Designing an antibody against the KH domain of ribosomal protein uS3

How can an antibody hold a surface where hydrophobic side chains lie between helices and an exposed strand edge, with charged residues all around? It has to cover the nonpolar patch while leaving polar groups with partners or access to water. The target posing this problem is the type-2 KH domain of small ribosomal subunit protein uS3 from Pseudomonas aeruginosa.

Target sequence: VREYLQDKLKSASVSRIDIHRPAQTARITIHTARPGIVIGKKGEDVEKLRQDLTKQMGVPVHINIEEIR

Starting antibody Fv: VH: QVQLVESGGGVVRPGRSLRLSCAASGFTFGNYGMNWVRQAPGKGLEWVAYIQMFDGNTYYRDSVKGRFTISRDDSKNTLYLQMNSLRTEDTAVYYCARQLLNFFNFRNHPGELGVWGLGTTVTVSS VL: DIVMTQSPLSLSVTPGEPASISCRSSQSLLDSNGNTILDWYLQKPGHSPQLLIYLVSFRHSGVPDRFSGSGSGTEYTLKISRVEAEDVGVYYCMQGTPGSATFGQGTKLEIK

Modelled complex:
């Protein structure tokens, strides 16, 4: 999962990816200087990413983005 | 650092108008959903209005629909609340608040208010 | 319209002791996608509110792990495992639905 995200988000200046798996869910926090690139136009890119991770991980996925400066 | 600074509060008579502003800094304003939350003197918190990122769709508590308008100018990093036909029950401190970037579904709901301003006071009295 | 009812409305706690605040909704907060939008906020005396917990149980960045949230359906709880003096203030739950949000009436926490 981490390697997949690092590859997928190469252009987003990601500094850290935190993965937490509480109680049959997954919470992924992406620390990036460029949240707009992760989010995409009208949130389309982040929604696709969430759906793909849900399939890959087999549990509901929540994506949190932390903007860094 | 991330900051939200409200302004535009004051003392007005019922039926008058005020426009509140919230100046944002330290983050990419256009990426975030924004809210107004108010607190009457000695009372609890009350959600007022929400404006989405991207499309700018707006949502209001029932008691302010048709009187208040939330808007944003992403080029100026500023959130607005136009308050028309003010009533005494609108007397409150008004907070500007920034939503988290948390994606689990479409972002058409208010809440997850991670950053708050200091508030601006609106007093509506005769 | 969803009504959020907090209890107790006030509590006085000895430092180091646990505290529990509940929030009841007038209808289930489980949405059609299996998510529940339920936040907890603290307003310290003289300050703006601050987010503690979102999505029922997730701690906001910087919130100490002595704070935890739980619940489902119509019943939700904020727990503080060991109350400290800095925890004094008013706690609010808040629910979110598409296009609307509602706070509870608040719970004042004081130190004995």
């Amino acid at each position: 999962v981490r390697e997949y995200l690092q590859d997928k988000l190469k252009s987003a200046s990601v500094s850290r990816i935190d993965i937490h798996r509480p109680a049959q869910t997954a919470r992924i926090t992406i620390h990036t200087a460029r949240p707009g690139i992760v989010i995409g136009k009208k949130g389309e890119d982040v929604e696709k990413l969430r759906q793909d991770l849900t399939k890959q991980m087999g549990v509901p996925v929540h994506i949190n983005i932390e903007e860094i400066r | 650092q991330v900051q939200l600074v409200e302004s535009g509060g004051g003392v007005v008579r019922p039926g008058r108008s005020l426009r509140l502003s919230c100046a944002a800094s330290g983050f990419t304003f256009g990426n975030y959903g924004m809210n107004w939350v108010r607190q009457a003197p000695g009372k609890g918190l009350e959600w007022v209005a929400y404006i989405q990122m991207f499309d700018g769709n707006t949502y209001y508590r029932d008691s302010v629909k048709g009187r208040f308008t939330i808007s944003r100018d992403d080029s100026k990093n500023t959130l607005y609340l136009q308050m028309n036909s003010l009533r005494t029950e609108d007397t409150a401190v008004y907070y500007c608040a920034r939503q988290l970037l948390n994606f689990f579904n479409f972002r058409n709901h208010p809440g997850e208010l991670g950053v708050w301003g200091l508030g601006t006071t609106v007093t509506v009295s005769s | 319209d969803i009504v959020m009812t907090q209890s107790p409305l006030s509590l006085s706690v000895t430092p180091g002791e646990p505290a529990s605040i509940s929030c009841r909704s007038s209808q289930s907060l489980l949405d059609s996608n299996g998510n529940t939008i339920l936040d907890w906020y603290l307003q310290k005396p003289g300050h703006s509110p601050q987010l503690l917990i979102y999505l029922v149980s997730f701690r906001h960045s910087g919130v100490p792990d002595r704070f935890s949230g739980s619940g489902s359906g119509t019943e939700y709880t904020l727990k503080i495992s060991r109350v400290e003096a800095e925890d004094v203030g008013v706690y609010y739950c808040m629910q979110g639905t598409p296009g609307s949000a509602t706070f509870g009436q608040g719970t004042k926490l004081e130190i004995k």

All structures and outcomes here are computed, not measured. Numbering is sequential along each chain and follows no antibody scheme. Each trial mutates the template, the best design so far, and is compared with it.

At the start, CDR-H3 pairs with the target's strand backbone at Ile63 and Ile65. CDR-H1 reaches target Glu67, CDR-H2 meets target Lys42, and the light chain lies against target Arg27 and His62.

1. What does heavy-chain N31V+M53W do? Prediction: the calculation favors it, and it becomes the template. In CDR-H1, Val31 keeps asparagine's contact with target Ile39 and adds Pro35. In CDR-H2, Trp53 covers target Ile39, Lys42 and Gly43, where methionine had no stable contact. Added nonpolar burial may outweigh the lost salt bridge between heavy-chain Asp55 and target Lys42, though neither mutation can be credited alone.

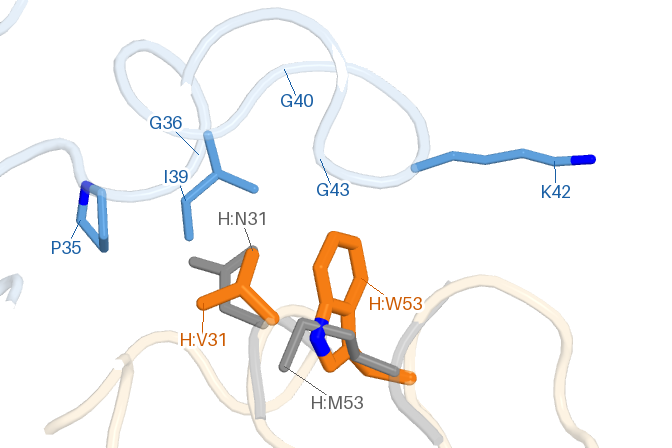
Heavy-chain N31V+M53W near target Pro35, Ile39 and Lys42, with old side chains gray, new ones orange and target residues blue. Only one of the repeated predictions is pictured each time, with dashes for its possible hydrogen bonds; some don't hold up in repeat predictions, and the text doesn't count them.

2. How does heavy-chain F27R fare? Prediction: it is disfavored. Phe27 in CDR-H1 only grazes target Glu67, whereas arginine hydrogen-bonds to the target's Ile68 backbone. Neighboring heavy-chain Thr28 loses its backbone hydrogen bond to Glu67, suggesting that phenylalanine helps shape the loop.

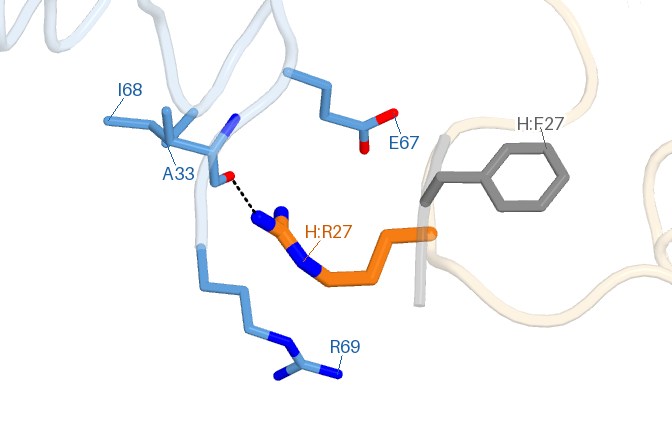
Heavy-chain F27R near target Glu67, Ile68 and Arg69.

3. What follows from heavy-chain F103M+F104Y in CDR-H3? Prediction: the calculation disfavors the pair. Met103 keeps the backbone pairing with target Ile63 but leaves Ile39, Val46 and Ile65 for Arg50. Tyr104 rests on target His62 as phenylalanine did. Lost hydrophobic packing is the likelier cause, although the mutations are not separated.

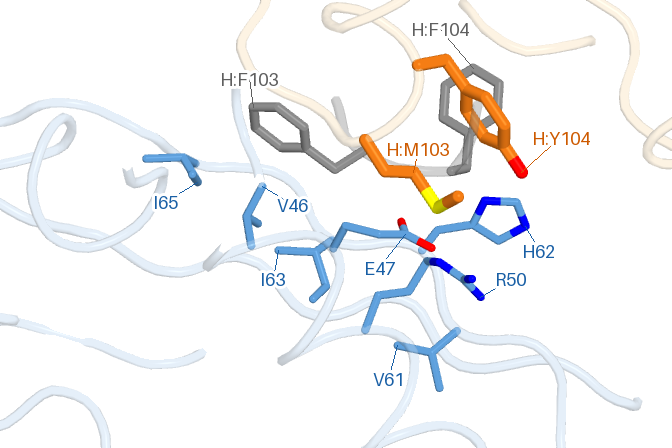
Heavy-chain F103M+F104Y near target Val46, Arg50 and His62.

4. What about heavy-chain F27V? Prediction: valine is disfavored. The glancing contact with target Glu67 gives way to a backbone hydrogen bond with target Arg69. Both replacements here add hydrogen bonds yet fare worse, again suggesting a structural role for the ring.

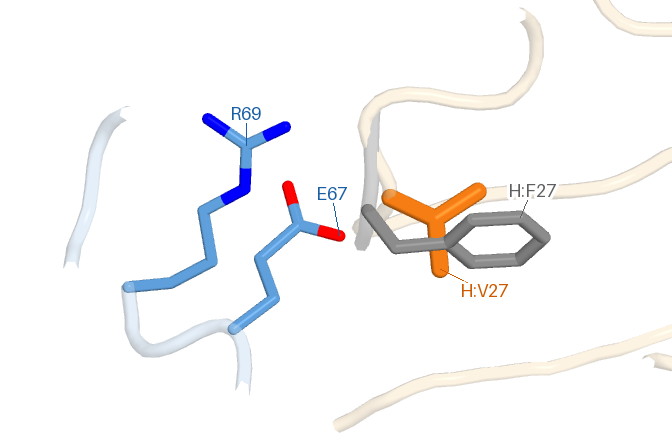
Heavy-chain F27V near target Glu67 and Arg69.

5. Does heavy-chain N102F suit CDR-H3? Prediction: the calculation disfavors it. Asparagine's hydrogen bond to target Asn64 is exchanged for packing against Arg27, His62 and Asn64, and the heavy-chain Leu101 backbone also loses its bond to Asn64. This polar patch may prefer a hydrogen-bonding partner.

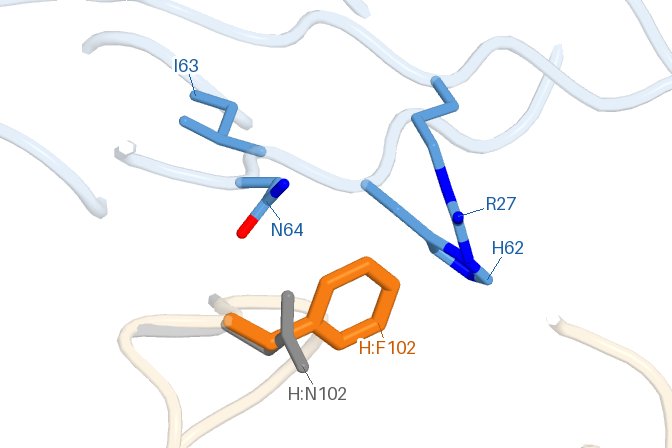
Heavy-chain N102F near target Arg27, His62 and Asn64.

6. What happens with heavy-chain F103L? Prediction: it is disfavored. Leucine still touches target Val46 but shifts from Ile39 and Ile65 toward Glu47, Arg50 and Ile63, losing the backbone pairing with Ile63. The smaller, branched side chain probably fills the hydrophobic patch less well.

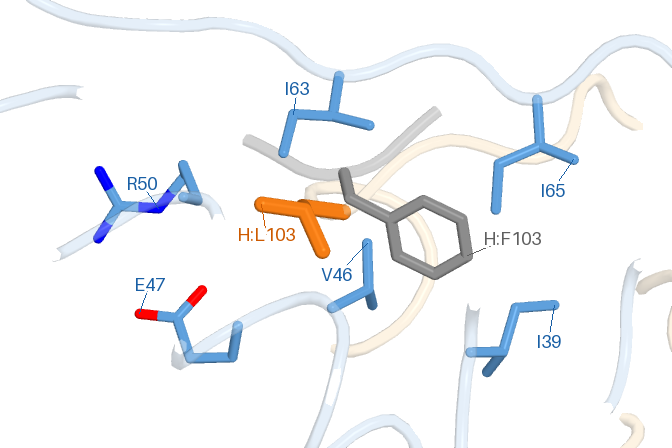
Heavy-chain F103L near target Ile39, Val46, Arg50 and Ile65.

7. How does light-chain F58T fare in CDR-L2? Prediction: it is about neutral, and the template stays. A ring lying against target Arg27 and His62 becomes a threonine that hydrogen-bonds to Arg27, apparently an even trade.

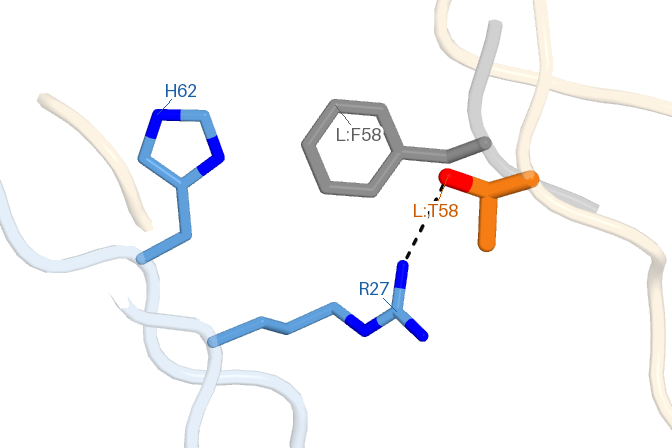
Light-chain F58T near target Arg27 and His62.

8. What does heavy-chain T28Y do in CDR-H1? Prediction: the calculation disfavors it. Threonine hydrogen-bonds to target Glu67 through both backbone and side chain. Tyrosine keeps the backbone bond and leans on target Pro35. Despite new contacts elsewhere, a short hydroxyl side chain seems better placed for this carboxylate.

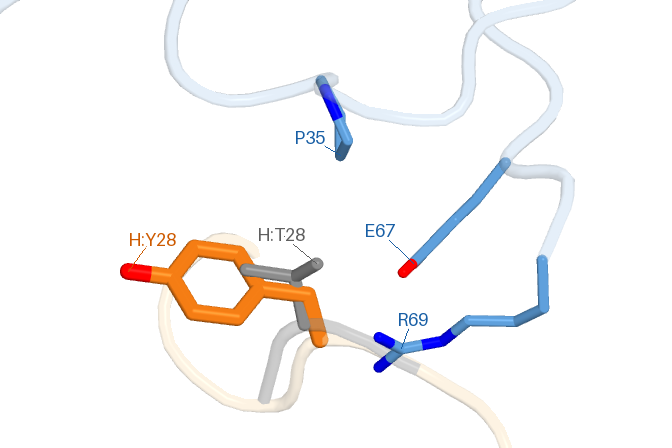
Heavy-chain T28Y near target Pro35, Glu67 and Arg69.

9. What about heavy-chain F103L + light-chain F58Q? Prediction: the combination is disfavored. Leu103 retains its backbone pairing but gives up target Ile39 and Ile65, while Gln58 leaves target His62 and only brushes Arg27. Trial 6 suggests that the leucine could suffice to explain this.

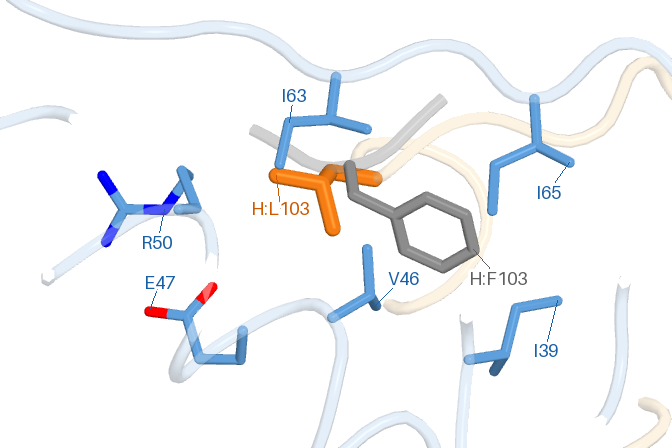
Heavy-chain F103L near target Ile39, Val46, Arg50 and Ile63.

10. Does light-chain F58L make a difference? Prediction: the calculation has no clear preference, so the template stands. Leucine keeps the packing against target Arg27 and drops His62. As with threonine, the aromatic ring appears dispensable.

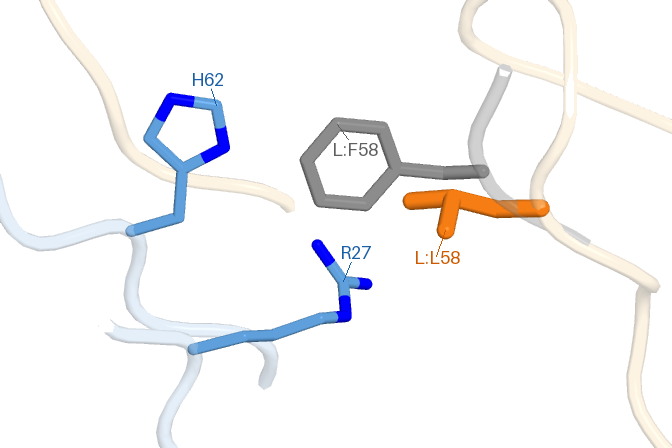
Light-chain F58L near target Arg27 and His62.

11. How does heavy-chain F103L + light-chain F58L fare? Prediction: it is disfavored. Leu103 holds target Val46, Ile65 and the Ile63 backbone but misses Ile39, and Leu58 again touches only target Arg27. Since F58L alone is neutral and F103L alone is disfavored, the heavy-chain mutation probably carries the cost.

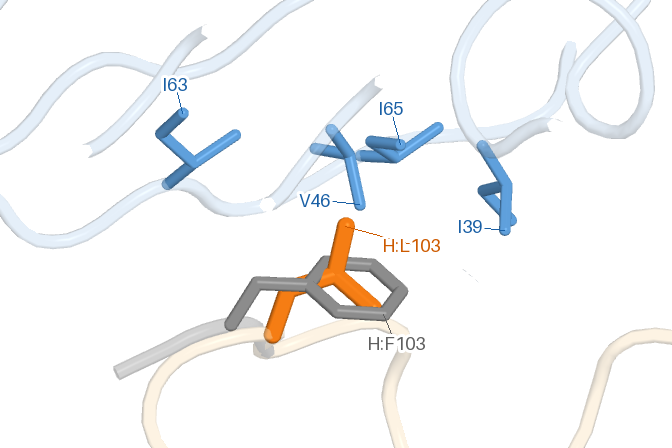
Heavy-chain F103L near target Ile39, Val46, Ile63 and Ile65.

12. What follows from light-chain S61H in CDR-L2? Prediction: little changes, and the template stays. Serine skims target Glu66, and histidine finds no lasting partner, as might be expected at the interface rim.

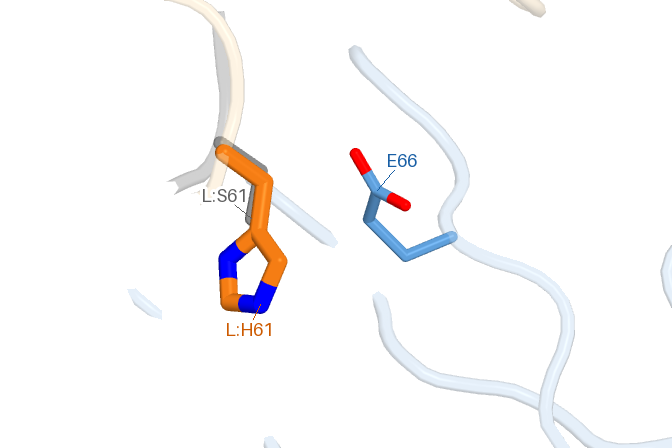
Light-chain S61H near target Glu66.

13. What does heavy-chain F106R do in CDR-H3? Prediction: it is favored and joins the template. Neither residue contacts the target consistently, so contacts do not explain the gain. Arginine may simply suit a solvent-facing position better.

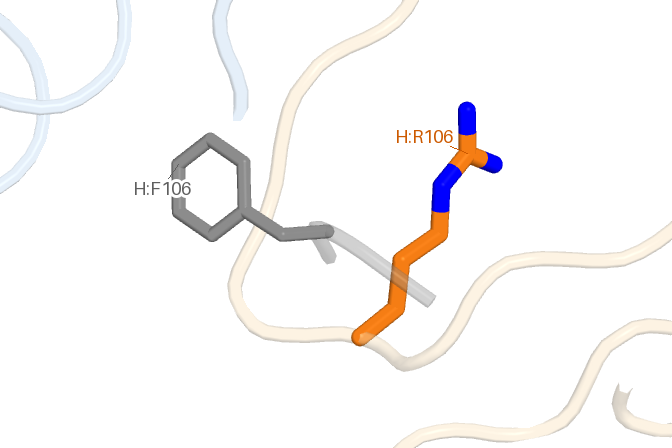
Heavy-chain F106R, with the old binder laid onto the new pose and no target residue close enough to draw.

14. How does heavy-chain L101D fare in CDR-H3? Prediction: the calculation strongly disfavors it. Leucine nestles against target Ile39 and Ile65 while its backbone bonds to Asn64 and Ile65. With aspartate, the antibody cannot be placed reliably on the target. Burying a charge against hydrophobic side chains is the likely penalty.

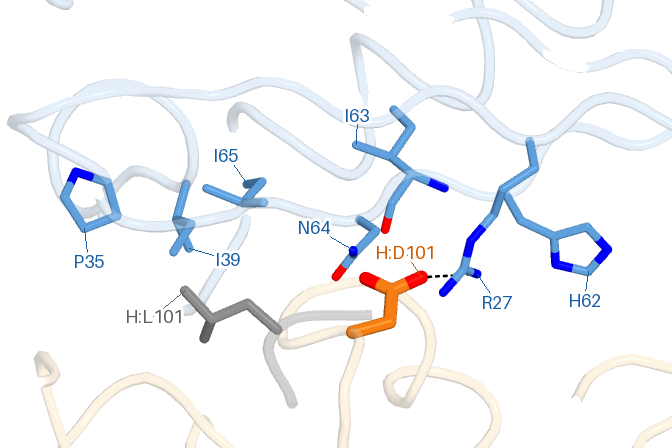
Heavy-chain L101D with target Ile39, Asn64 and Ile65.

15. What does heavy-chain F103L do now that the template carries Arg106? Prediction: it is strongly disfavored. Leucine keeps target Val46 and the backbone pairing but trades Ile39 and Ile65 for Arg50. In trials 6 and 9, heavy-chain Phe106 moves in to cover Ile39. Arg106 does not, which may explain the larger cost.

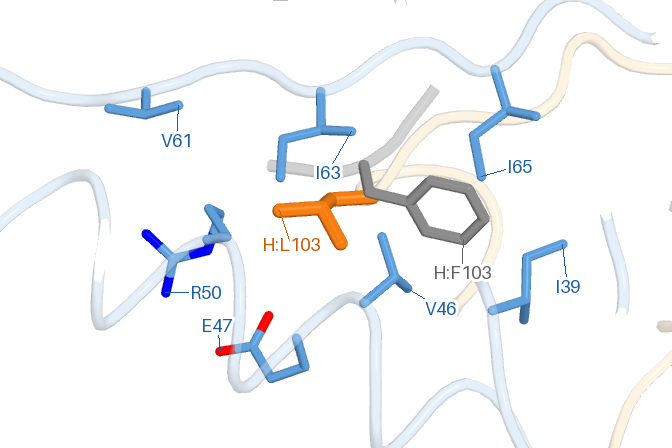
Heavy-chain F103L near target Ile39, Val46, Arg50 and Ile65.

16. What about heavy-chain N105Q in CDR-H3? Prediction: it is neither favored nor disfavored, and is not kept. Both amides only graze target Arg50, so the extra length seems to offer little.

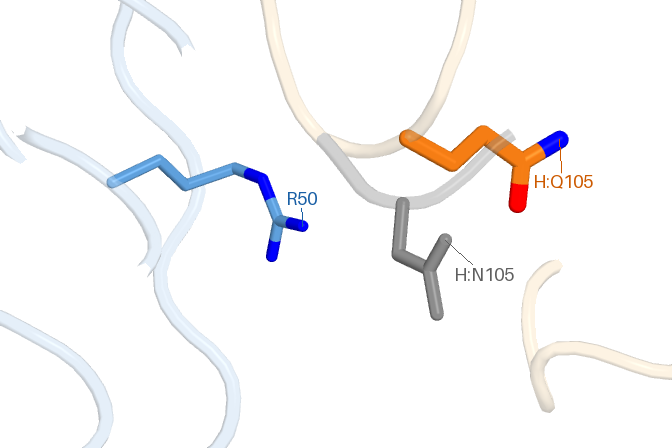
Heavy-chain N105Q near target Arg50.

17. What happens with heavy-chain W53N+F104Q? Prediction: the result is about even, and the template stands. Asn53 gives up tryptophan's contacts with target Ile39, Lys42 and Gly43, but heavy-chain Phe54 takes over Ile39 and Gly43, perhaps compensating. Gln104 lies against target His62 as phenylalanine did.

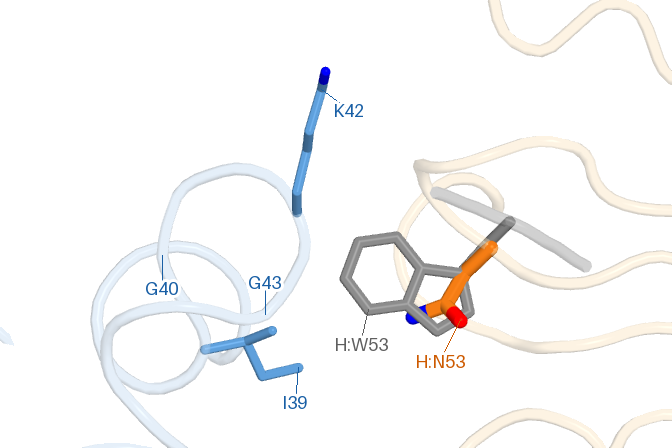
Heavy-chain W53N near target Ile39, Lys42 and Gly43.

18. Does heavy-chain N102H suit CDR-H3? Prediction: the calculation favors it, and it enters the template. Asn102 by now only skims target Ile63 and Asn64, whereas histidine packs against His62 and Asn64 and hydrogen-bonds to His62. The heavy-chain Leu101 backbone loses its bond to Asn64, as in trial 5. Unlike phenylalanine, histidine offers both a ring and a polar partner, which may account for the difference, although the templates also differ.

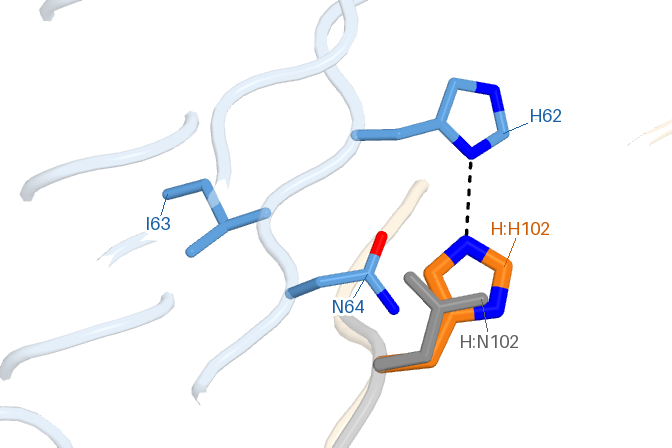
Heavy-chain N102H near target His62, Ile63 and Asn64.

The best design carries heavy-chain N31V+M53W+N102H+F106R and an unchanged light chain. The calculation strongly favors it over the start, and its interface is predicted with confidence.

Final design: VH: QVQLVESGGGVVRPGRSLRLSCAASGFTFGVYGMNWVRQAPGKGLEWVAYIQWFDGNTYYRDSVKGRFTISRDDSKNTLYLQMNSLRTEDTAVYYCARQLLHFFNRRNHPGELGVWGLGTTVTVSS VL: DIVMTQSPLSLSVTPGEPASISCRSSQSLLDSNGNTILDWYLQKPGHSPQLLIYLVSFRHSGVPDRFSGSGSGTEYTLKISRVEAEDVGVYYCMQGTPGSATFGQGTKLEIK

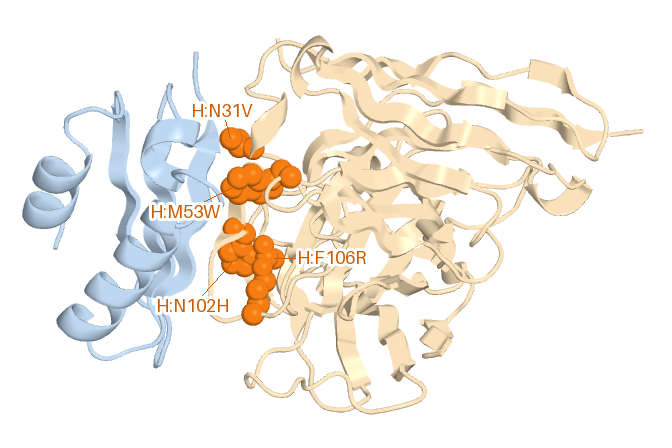
The final complex, with the target pale blue, the binder pale orange and side chains that differ from the start as orange spheres.

What does this target want from a binder? The predictions favor a CDR-H3 that pairs with the backbone of target Ile63 and Ile65, with heavy-chain Leu101 and Phe103 together covering target Ile39, Val46 and Ile65. Between them, they favor a polar ring, heavy-chain His102, against target His62 and Asn64. In CDR-H1, they favor keeping Phe27 and the short hydroxyl side chain of Thr28, which joins heavy-chain Tyr32 in bonding to target Glu67. Heavy-chain Val31 and Trp53 are favored as a pair around target Ile39, though the tryptophan appears replaceable, and heavy-chain Arg106 is favored without any stable contact.

Light-chain positions 58 and 61 and heavy-chain positions 104 and 105 appear more forgiving. In the heavy chain, the predictions argue against a negative charge at 101, leucine and probably methionine at 103, a purely nonpolar ring at 102, a bulky ring at 28, and removal of the ring at 27.